# Side-chain replacements in a minibinder against a YokE-like PH domain

The target is a YokE-like PH domain-containing protein from Corallococcus.

Target sequence: MTALSAESRLRRLLRVFSQTGGEGQWTRPFDNLPVETRAYLLERAALAADELPVLAFFRGPEQWVLVSTERILLSQEHGFRSIPWRDLENATTDTAHVQAAGSKLSLSRLRLQLRDAADLEVDVEPGPPFFGLWNVLKTLAVLRRE

Starting minibinder: MSEARVEQILKDLGEAAADLAEHAQDPFDMRVRGYVDFWLDIIAQLLAEESRKDPNDADLQRHQAAYAELRRERAELLRRNGLPPSN

Predicted starting complex, target first:
Amino acid sequence: MTALSAESRLRRLLRVFSQTGGEGQWTRPFDNLPVETRAYLLERAALAADELPVLAFFRGPEQWVLVSTERILLSQEHGFRSIPWRDLENATTDTAHVQAAGSKLSLSRLRLQLRDAADLEVDVEPGPPFFGLWNVLKTLAVLRRE
Amino acid sequence: MSEARVEQILKDLGEAAADLAEHAQDPFDMRVRGYVDFWLDIIAQLLAEESRKDPNDADLQRHQAAYAELRRERAELLRRNGLPPSN
Repeated sequence: MTALSAESRLRRLLRVFSQTGGEGQWTRPFDNLPVETRAYLLERAALAADELPVLAFFRGPEQWVLVSTERILLSQEHGFRSIPWRDLENATTDTAHVQAAGSKLSLSRLRLQLRDAADLEVDVEPGPPFFGLWNVLKTLAVLRRE
Repeated sequence: MSEARVEQILKDLGEAAADLAEHAQDPFDMRVRGYVDFWLDIIAQLLAEESRKDPNDADLQRHQAAYAELRRERAELLRRNGLPPSN
């Protein structure tokens, strides 16, 4: 099976994001981020030459998630992580949180299930961006198993 | 299955059905599609948990059938409107 190009993967992931969620205040396709935010994220991510940034949640230097064509990079309260797509088994939401929150639009926490590692909880933007990002992560997990 | 879990799954099935009906009225509203995807994933998680406990539970089997019907209806809605399938 032939692997998709980085550009094709980027376009597919952005389509998933727009079709199942959408932009919010802090969560956008990478090219729609402020210039200074884009520069900050690229410096921190140190992407490979053939790797493209796709979309990001950015609320500050210690609160961001960047999806690239190869990885998920994030900085949260517990530090910086770089997770290749192949290591992402699934993205879920704690069902107890769903019941307690009372509204799907208040959900802001994703749980990343990782190959051979403990689950990682990530705080992101609630509302439509939550569902878009969640679906992008599920799509990543499926695509990289090929 | 506990009475509380029966009610939890039934409520979530209702939420999924309501959002699917809303999606059907405007198939190109991408935010509602995201909501339907969400509920179906939550229900799948709960059904998997209960199946590990007792796969032959009658309440579980009824919920599994309802879930399968929602998945079928959603797949048909997407197909009918030329939209990409969901996972």

All structures and binding changes described here are computed predictions, with no measurement to confirm them.

## 1. p.Gln8Trp, p.Arg31Tyr

With p.Gln8Trp and p.Arg31Tyr in the binder, interaction is predicted to be disfavoured relative to the starting design, our first reference. Binder Gln8, on helix 1, rests against target Gln99, and Arg31, on helix 2, against target Pro128. The aromatic rings may fit poorly there, but the variant cannot be placed reliably enough to tell.

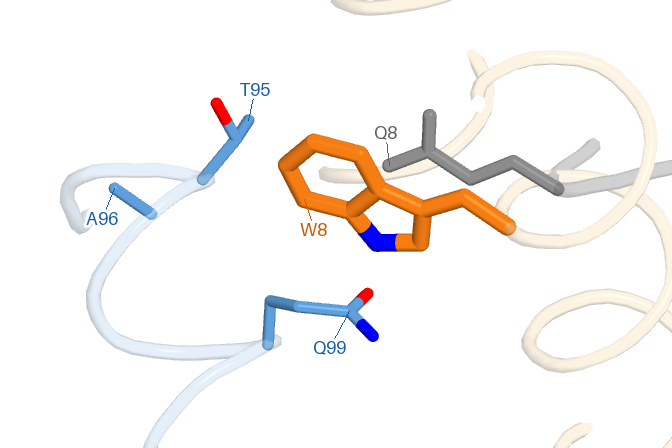
The p.Gln8Trp site, with the old side chain in gray, the new one in orange, and target Thr95, Ala96 and Gln99 in blue. The close-ups each come from a single predicted structure, whose polar contacts are dashed; the text follows the consensus of the predictions, so the two can differ.

## 2. p.Arg33Glu, p.Phe38Ser, p.Ile42Met

The predicted outcome for p.Arg33Glu, p.Phe38Ser and p.Ile42Met, compared with the reference, is a loss. On binder helix 2, Phe38 nestles among target Thr93, Leu107, Phe131 and Trp134, Ile42 meets target Thr93 and Val98, and Arg33 has no regular partner. No dependable complex emerges, though a small, polar serine would probably leave that largely hydrophobic patch uncovered.

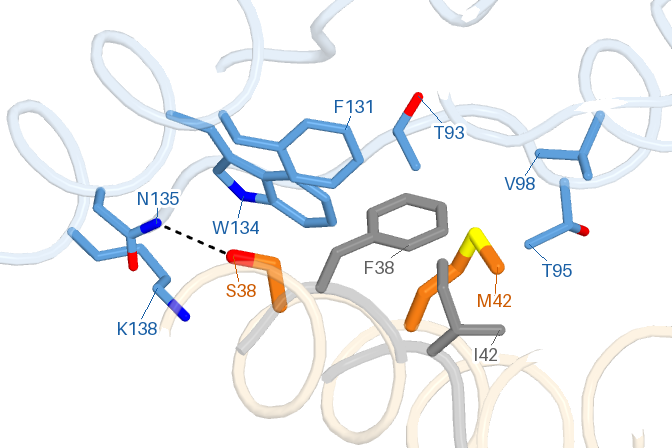
p.Phe38Ser and p.Ile42Met beside target Thr93, Val98, Phe131 and Trp134.

## 3. p.Tyr35Gln, p.Phe38Leu

Modelling places p.Tyr35Gln with p.Phe38Leu below the reference. Binder Tyr35 lies against target Lys104 and Phe131, one helical turn from its own Phe38. Removing both rings plausibly costs broad packing surfaces, although the new arrangement is uncertain.

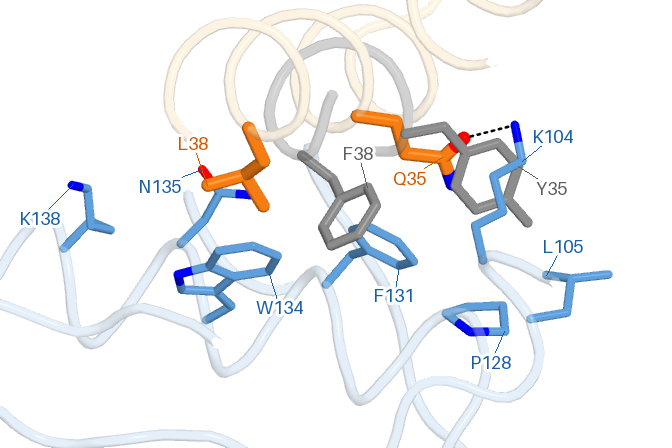
p.Tyr35Gln and p.Phe38Leu near target Lys104, Phe131 and Trp134.

## 4. p.Asp19Leu, p.Pro84Ser, p.Asn87Glu

When p.Asp19Leu, p.Pro84Ser and p.Asn87Glu enter the reference, predicted binding is weakened. Leucine cannot form the salt bridge that joins binder Asp19, on helix 1, to target Lys104. In the binder's tail, Pro84 has no lasting contact and Asn87 only grazes target Thr139 and Val142. The bridge is therefore the likelier cause, but there is no trustworthy pose to check.

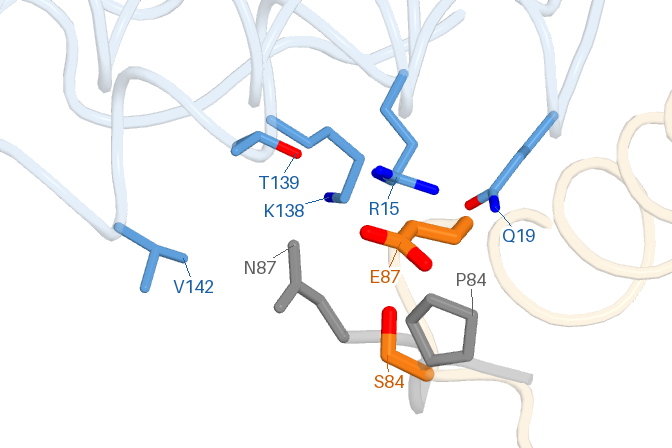
p.Pro84Ser and p.Asn87Glu overlaid on the reference pose, with target Arg15, Thr139 and Val142.

## 5. p.Met30Lys, p.Phe38Asn, p.Asp41Gln

Once p.Met30Lys, p.Phe38Asn and p.Asp41Gln are in the sequence, affinity is expected to be lower. Binder Met30 touches target Gln19, while Asp41 leans on target Trp134 and pairs with target Lys138. The variant gives up both that negative charge and the ring at 38, either of which could matter, and its placement is unresolved.

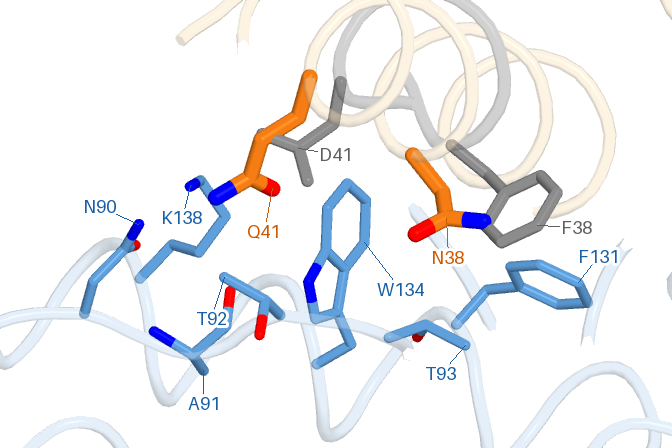
p.Phe38Asn and p.Asp41Gln laid onto the reference pose, with target Phe131, Trp134 and Lys138.

## 6. p.His23Leu, p.Asp41Glu

The p.His23Leu and p.Asp41Glu variant is predicted to bind the target far better. Binder Glu41 keeps the salt bridge to target Lys138 while giving up aspartate's contact with target Trp134. Its extra methylene may let the charges meet more comfortably. Position 23, on binder helix 1, has no steady contact before or after, but leucine could help by stabilising the helix. Both replacements pass into the new reference.

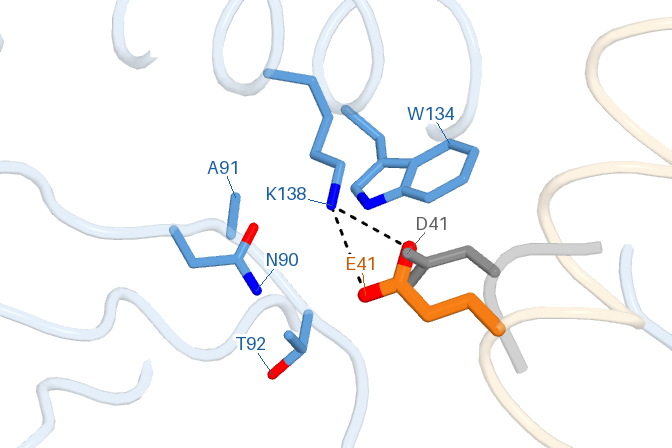
p.Asp41Glu with target Thr92, Trp134 and Lys138.

## 7. p.Lys11Arg, p.Phe38Asn, p.Glu49Asp

Under p.Lys11Arg, p.Phe38Asn and p.Glu49Asp, interaction is predicted to be strongly disfavoured. The binder shifts: Asn38 hydrogen-bonds to target Lys138 but leaves target Thr93 and Leu107, and binder Trp39 and Ile42 both lose target Val98. Arg11 bonds to the target backbone at Ala96 and Val98, while position 49 loses a faint touch on target Thr95. The added hydrogen bonds apparently do not repay the lost hydrophobic packing.

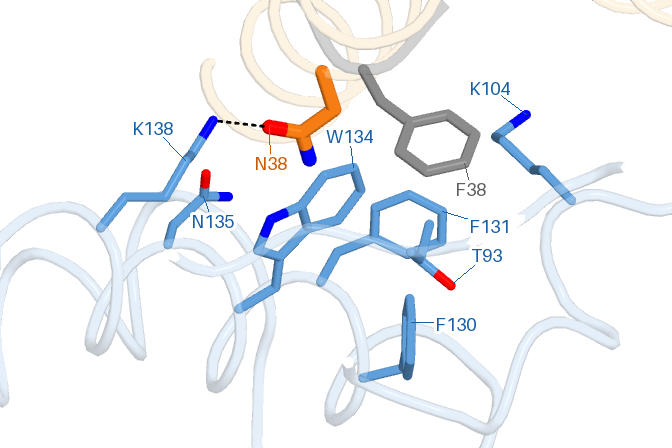
p.Phe38Asn among target Phe131, Trp134 and Lys138.

## 8. p.Phe38Arg, p.Trp39Tyr, p.Glu41Gln

For p.Phe38Arg, p.Trp39Tyr and p.Glu41Gln, the computed outcome is a large loss against the reference. Binder Trp39 normally spans target Val98 and Lys104. The variant shrinks that ring, brings a charge to the hydrophobic patch and neutralises the partner of target Lys138. Each could hurt, and no clear binding geometry is found.

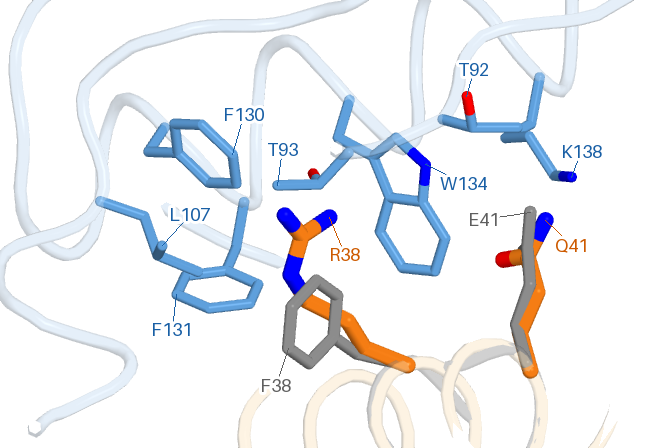
p.Phe38Arg and p.Glu41Gln superimposed on the reference pose, with target Leu107, Trp134 and Lys138.

## 9. p.Gln8Arg, p.Glu41Ala, p.Leu46Phe

Prediction puts p.Gln8Arg, p.Glu41Ala and p.Leu46Phe far below the reference. Binder Ala41 touches target Trp134 but cannot pair with target Lys138, and Phe46 loses leucine's contact with target Thr95. Arg8 trades target Gln99 for target Ala96 and a salt bridge to target Asp94. A new ion pair elsewhere seems unable to offset the losses on helix 2.

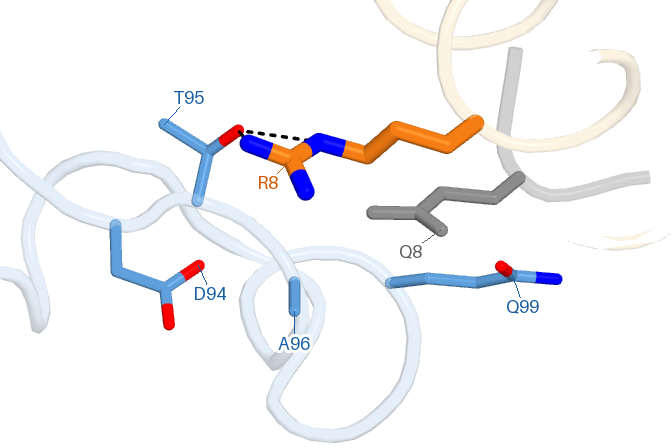
p.Gln8Arg beside target Asp94, Ala96 and Gln99.

## 10. p.Glu41Arg, p.Ile42Leu

Introducing p.Glu41Arg and p.Ile42Leu greatly weakens predicted binding. Arginine puts a positive charge where the binder faces target Lys138, and leucine reshapes the side chain that meets target Val98. Repulsion is a reasonable explanation, though the modelled complex is too uncertain to show it.

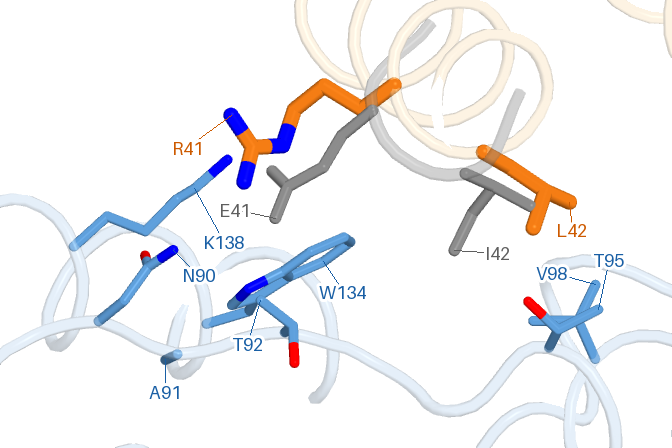
p.Glu41Arg and p.Ile42Leu near target Val98, Trp134 and Lys138.

## 11. p.Gln8Ser, p.Phe38Tyr, p.Glu41Gln

With p.Gln8Ser, p.Phe38Tyr and p.Glu41Gln in place, expected affinity is much lower. Serine shortens the reach toward target Gln99, tyrosine adds a hydroxyl at the hydrophobic patch, and glutamine removes the charge facing target Lys138. These modest changes together yield no convincing pose, and their effects cannot be separated.

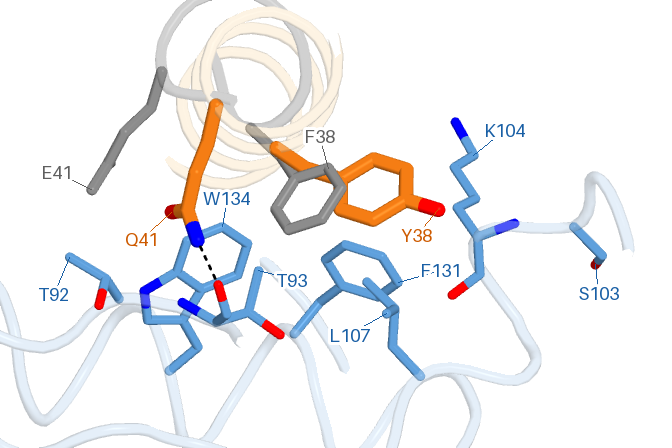
p.Phe38Tyr and p.Glu41Gln with target Thr93, Leu107, Phe131 and Trp134.

## 12. p.Leu10Glu, p.Gly34Ser, p.Glu73Gln

The variant carrying p.Leu10Glu, p.Gly34Ser and p.Glu73Gln is predicted to bind better. On binder helix 2, Gly34 only brushes target Trp134, whereas Ser34 hydrogen-bonds to target Asn135. Binder Arg31 also gains a bond to the backbone of target Gly21. Positions 10 and 73, on binder helices 1 and 3, make no regular target contact, so serine is the likeliest contributor, though it is not tested alone. All three replacements join the reference.

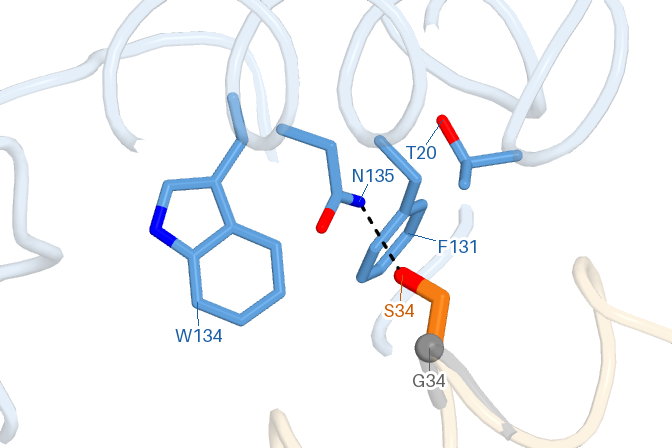
p.Gly34Ser beside target Thr20, Trp134 and Asn135.

## 13. p.Gln8His, p.Phe38Met

Under p.Gln8His and p.Phe38Met, modelled interaction is disfavoured. Binder His8 still meets target Gln99. Met38 keeps the ring's current partners, target Leu107, Phe131 and Trp134, and adds target Lys104. Hydrogen bonds even appear elsewhere, so the contacts do not explain the loss. A flexible chain may simply fill this site less well than a rigid ring.

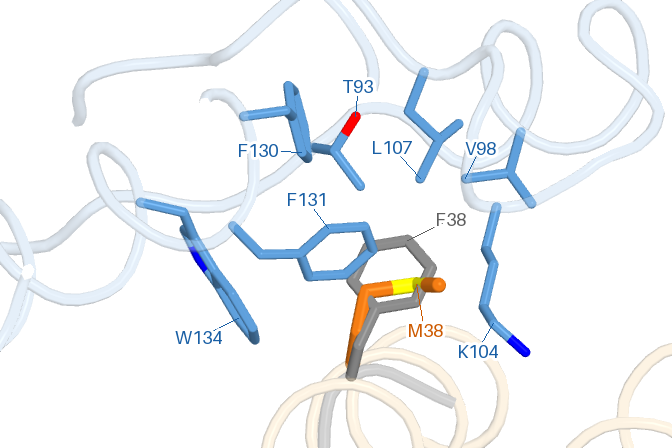
p.Phe38Met among target Lys104, Leu107, Phe131 and Trp134.

## 14. p.Met30His, p.Tyr35Glu

The predicted result of p.Met30His and p.Tyr35Glu, relative to the reference, is a large loss. Binder His30 stays on target Gln19. Glu35 retains target Lys104 and Phe131 and forms a salt bridge with the lysine, but binder Arg31 loses its bond to target Gly21. A carboxylate may be a poor substitute for a ring beside target Phe131, even with a countercharge nearby.

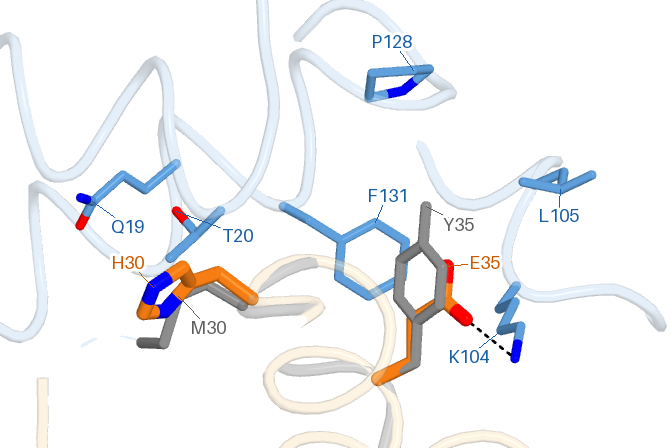
p.Met30His and p.Tyr35Glu with target Gln19, Lys104 and Phe131.

## 15. p.Asp19Glu, p.Arg31Gln, p.Phe38Ile

Computation ranks p.Asp19Glu, p.Arg31Gln and p.Phe38Ile far below the reference. Binder Glu19 preserves the bridge to target Lys104, but Gln31 moves from target Thr20 and Gly21 to target Pro128 and Phe131. Ile38 meets target Val98 and Trp134, leaving target Leu107 and Phe131. The whole binder shifts and its Glu41 loses target Lys138, suggesting that a local change of shape can disturb contacts along the helix.

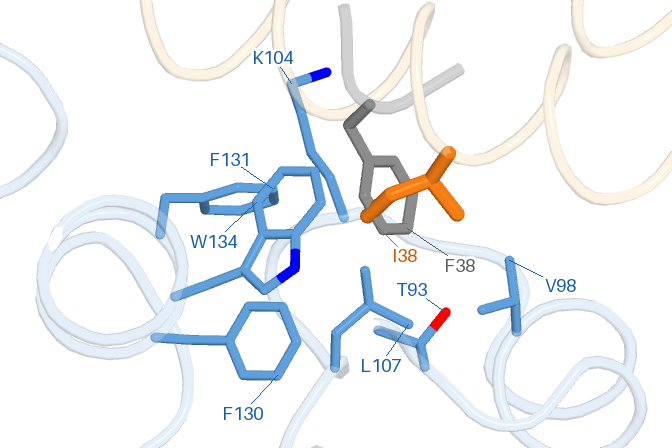
p.Phe38Ile near target Val98, Leu107, Phe131 and Trp134.

## 16. p.Met30His, p.Ser34Leu, p.Tyr35Gln

When p.Met30His, p.Ser34Leu and p.Tyr35Gln are introduced, predicted binding is sharply weakened. Binder Leu34 presses against target Thr20, Phe131, Trp134 and Asn135 but cannot make serine's hydrogen bond. Gln35 keeps tyrosine's neighbours and bonds to target Lys104, while His30 remains on target Gln19. Crowding at 34 or the missing ring at 35 could be responsible, as could the histidine shared with variant 14.

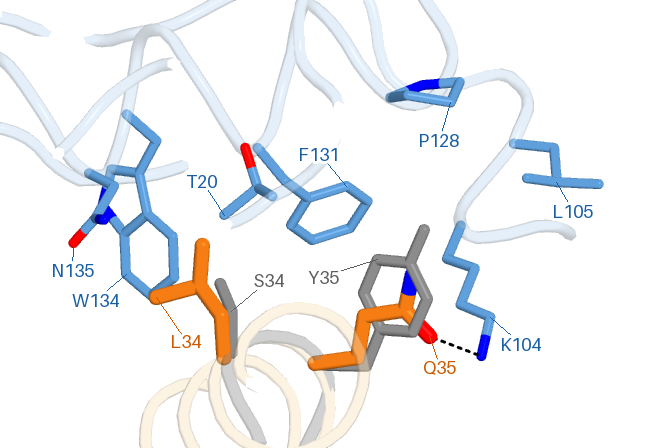
p.Ser34Leu and p.Tyr35Gln beside target Lys104, Phe131 and Asn135.

## 17. p.Gln8Arg, p.His63Leu

Once p.Gln8Arg and p.His63Leu are in the sequence, predicted affinity is essentially unchanged. Binder Arg8 stays against target Gln99 and hydrogen-bonds to it and to the backbone of target Thr95. Position 63, on binder helix 3, has no steady partner either way. The new bonds may only balance the cost of ordering a long side chain, and the reference is retained.

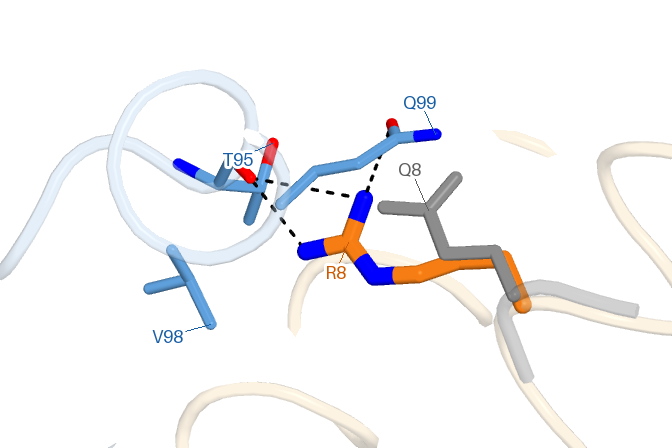
p.Gln8Arg with target Thr95, Val98 and Gln99.

## 18. p.Asp19Glu, p.Phe38Lys, p.Leu46Arg

The p.Asp19Glu, p.Phe38Lys and p.Leu46Arg variant is expected to bind far worse. Glutamate conserves the charge facing target Lys104, but positive charges replace the nonpolar groups at the hydrophobic patch and at target Thr95. Burying them is probably costly, although how this variant would dock remains unclear.

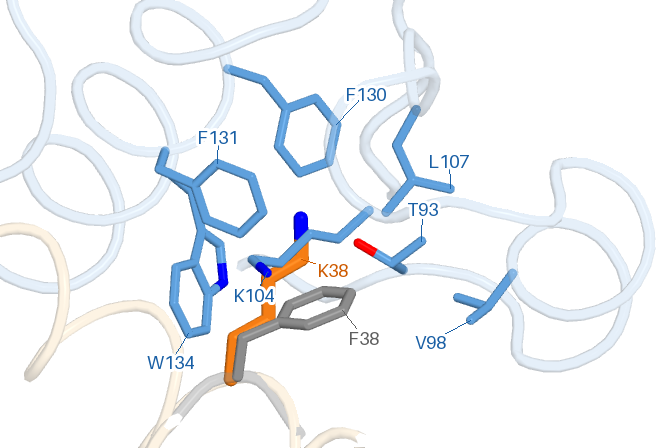
p.Phe38Lys mapped onto the reference pose, with target Leu107, Phe131 and Trp134.

## 19. p.Lys11Asp, p.Asp19Glu, p.Ile42Leu

Modelling places p.Lys11Asp, p.Asp19Glu and p.Ile42Leu below the reference. Binder position 11 loses a glancing contact with target Gly102, Glu19 holds the bridge to target Lys104, and Leu42 touches target Thr95 as well as Val98. However, binder Trp39 parts from target Lys104, and binder Gln45 from target Thr95. These indirect losses may outweigh the added contact.

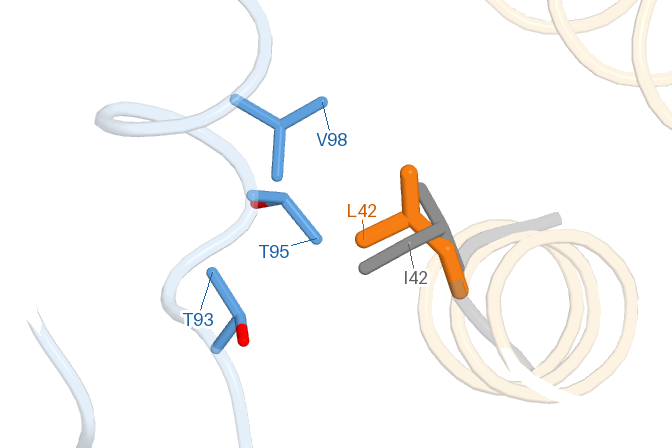
p.Ile42Leu beside target Thr93, Thr95 and Val98.

## What the predictions favour

The best design is variant 12, predicted to bind far better than the start. It carries p.His23Leu and p.Asp41Glu from variant 6, plus p.Leu10Glu, p.Gly34Ser and p.Glu73Gln.

Final sequence: MSEARVEQIEKDLGEAAADLAELAQDPFDMRVRSYVDFWLEIIAQLLAEESRKDPNDADLQRHQAAYAELRRQRAELLRRNGLPPSN

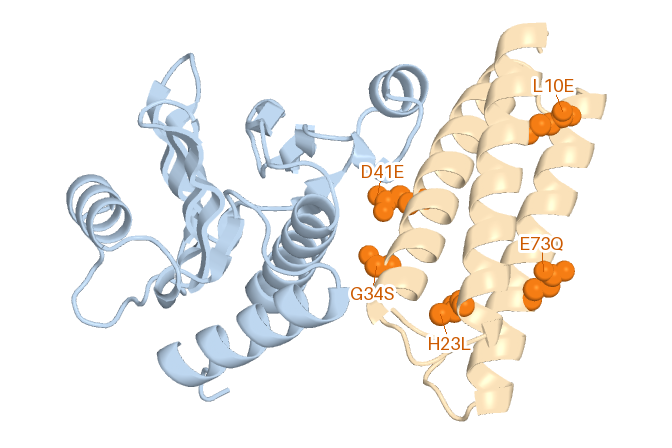
The final complex, with the target in pale blue, the binder in pale orange and side chains that differ from the start as orange spheres.

Binder helix 2 carries most of the modelled interface. At its centre, the predictions favour aromatic side chains: Phe38 against target Leu107, Phe131 and Trp134, Tyr35 against target Lys104 and Phe131, and Trp39 against target Val98 and Lys104. Binder Ile42, Gln45 and Leu46 extend the packing over target Val98 and Thr95, and binder Met30 covers target Gln19.

Around this centre, they favour acids opposite the target's lysines, with Glu41 facing Lys138 and Asp19 facing Lys104. A small polar side chain at binder position 34 suits target Asn135, and binder Arg31 reaches the backbone of target Gly21. Binder position 8 appears to accept glutamine or arginine.

The changes to avoid are replacing the binder's Phe38, removing the ring at 35, adding bulk at 34, and neutralising or reversing the charge at 41. Every variant combines replacements, so these are inferences, best supported by the repeated losses at 38 and 41. In these predictions, extra polar contacts do not rescue a variant that gives up one of the central rings.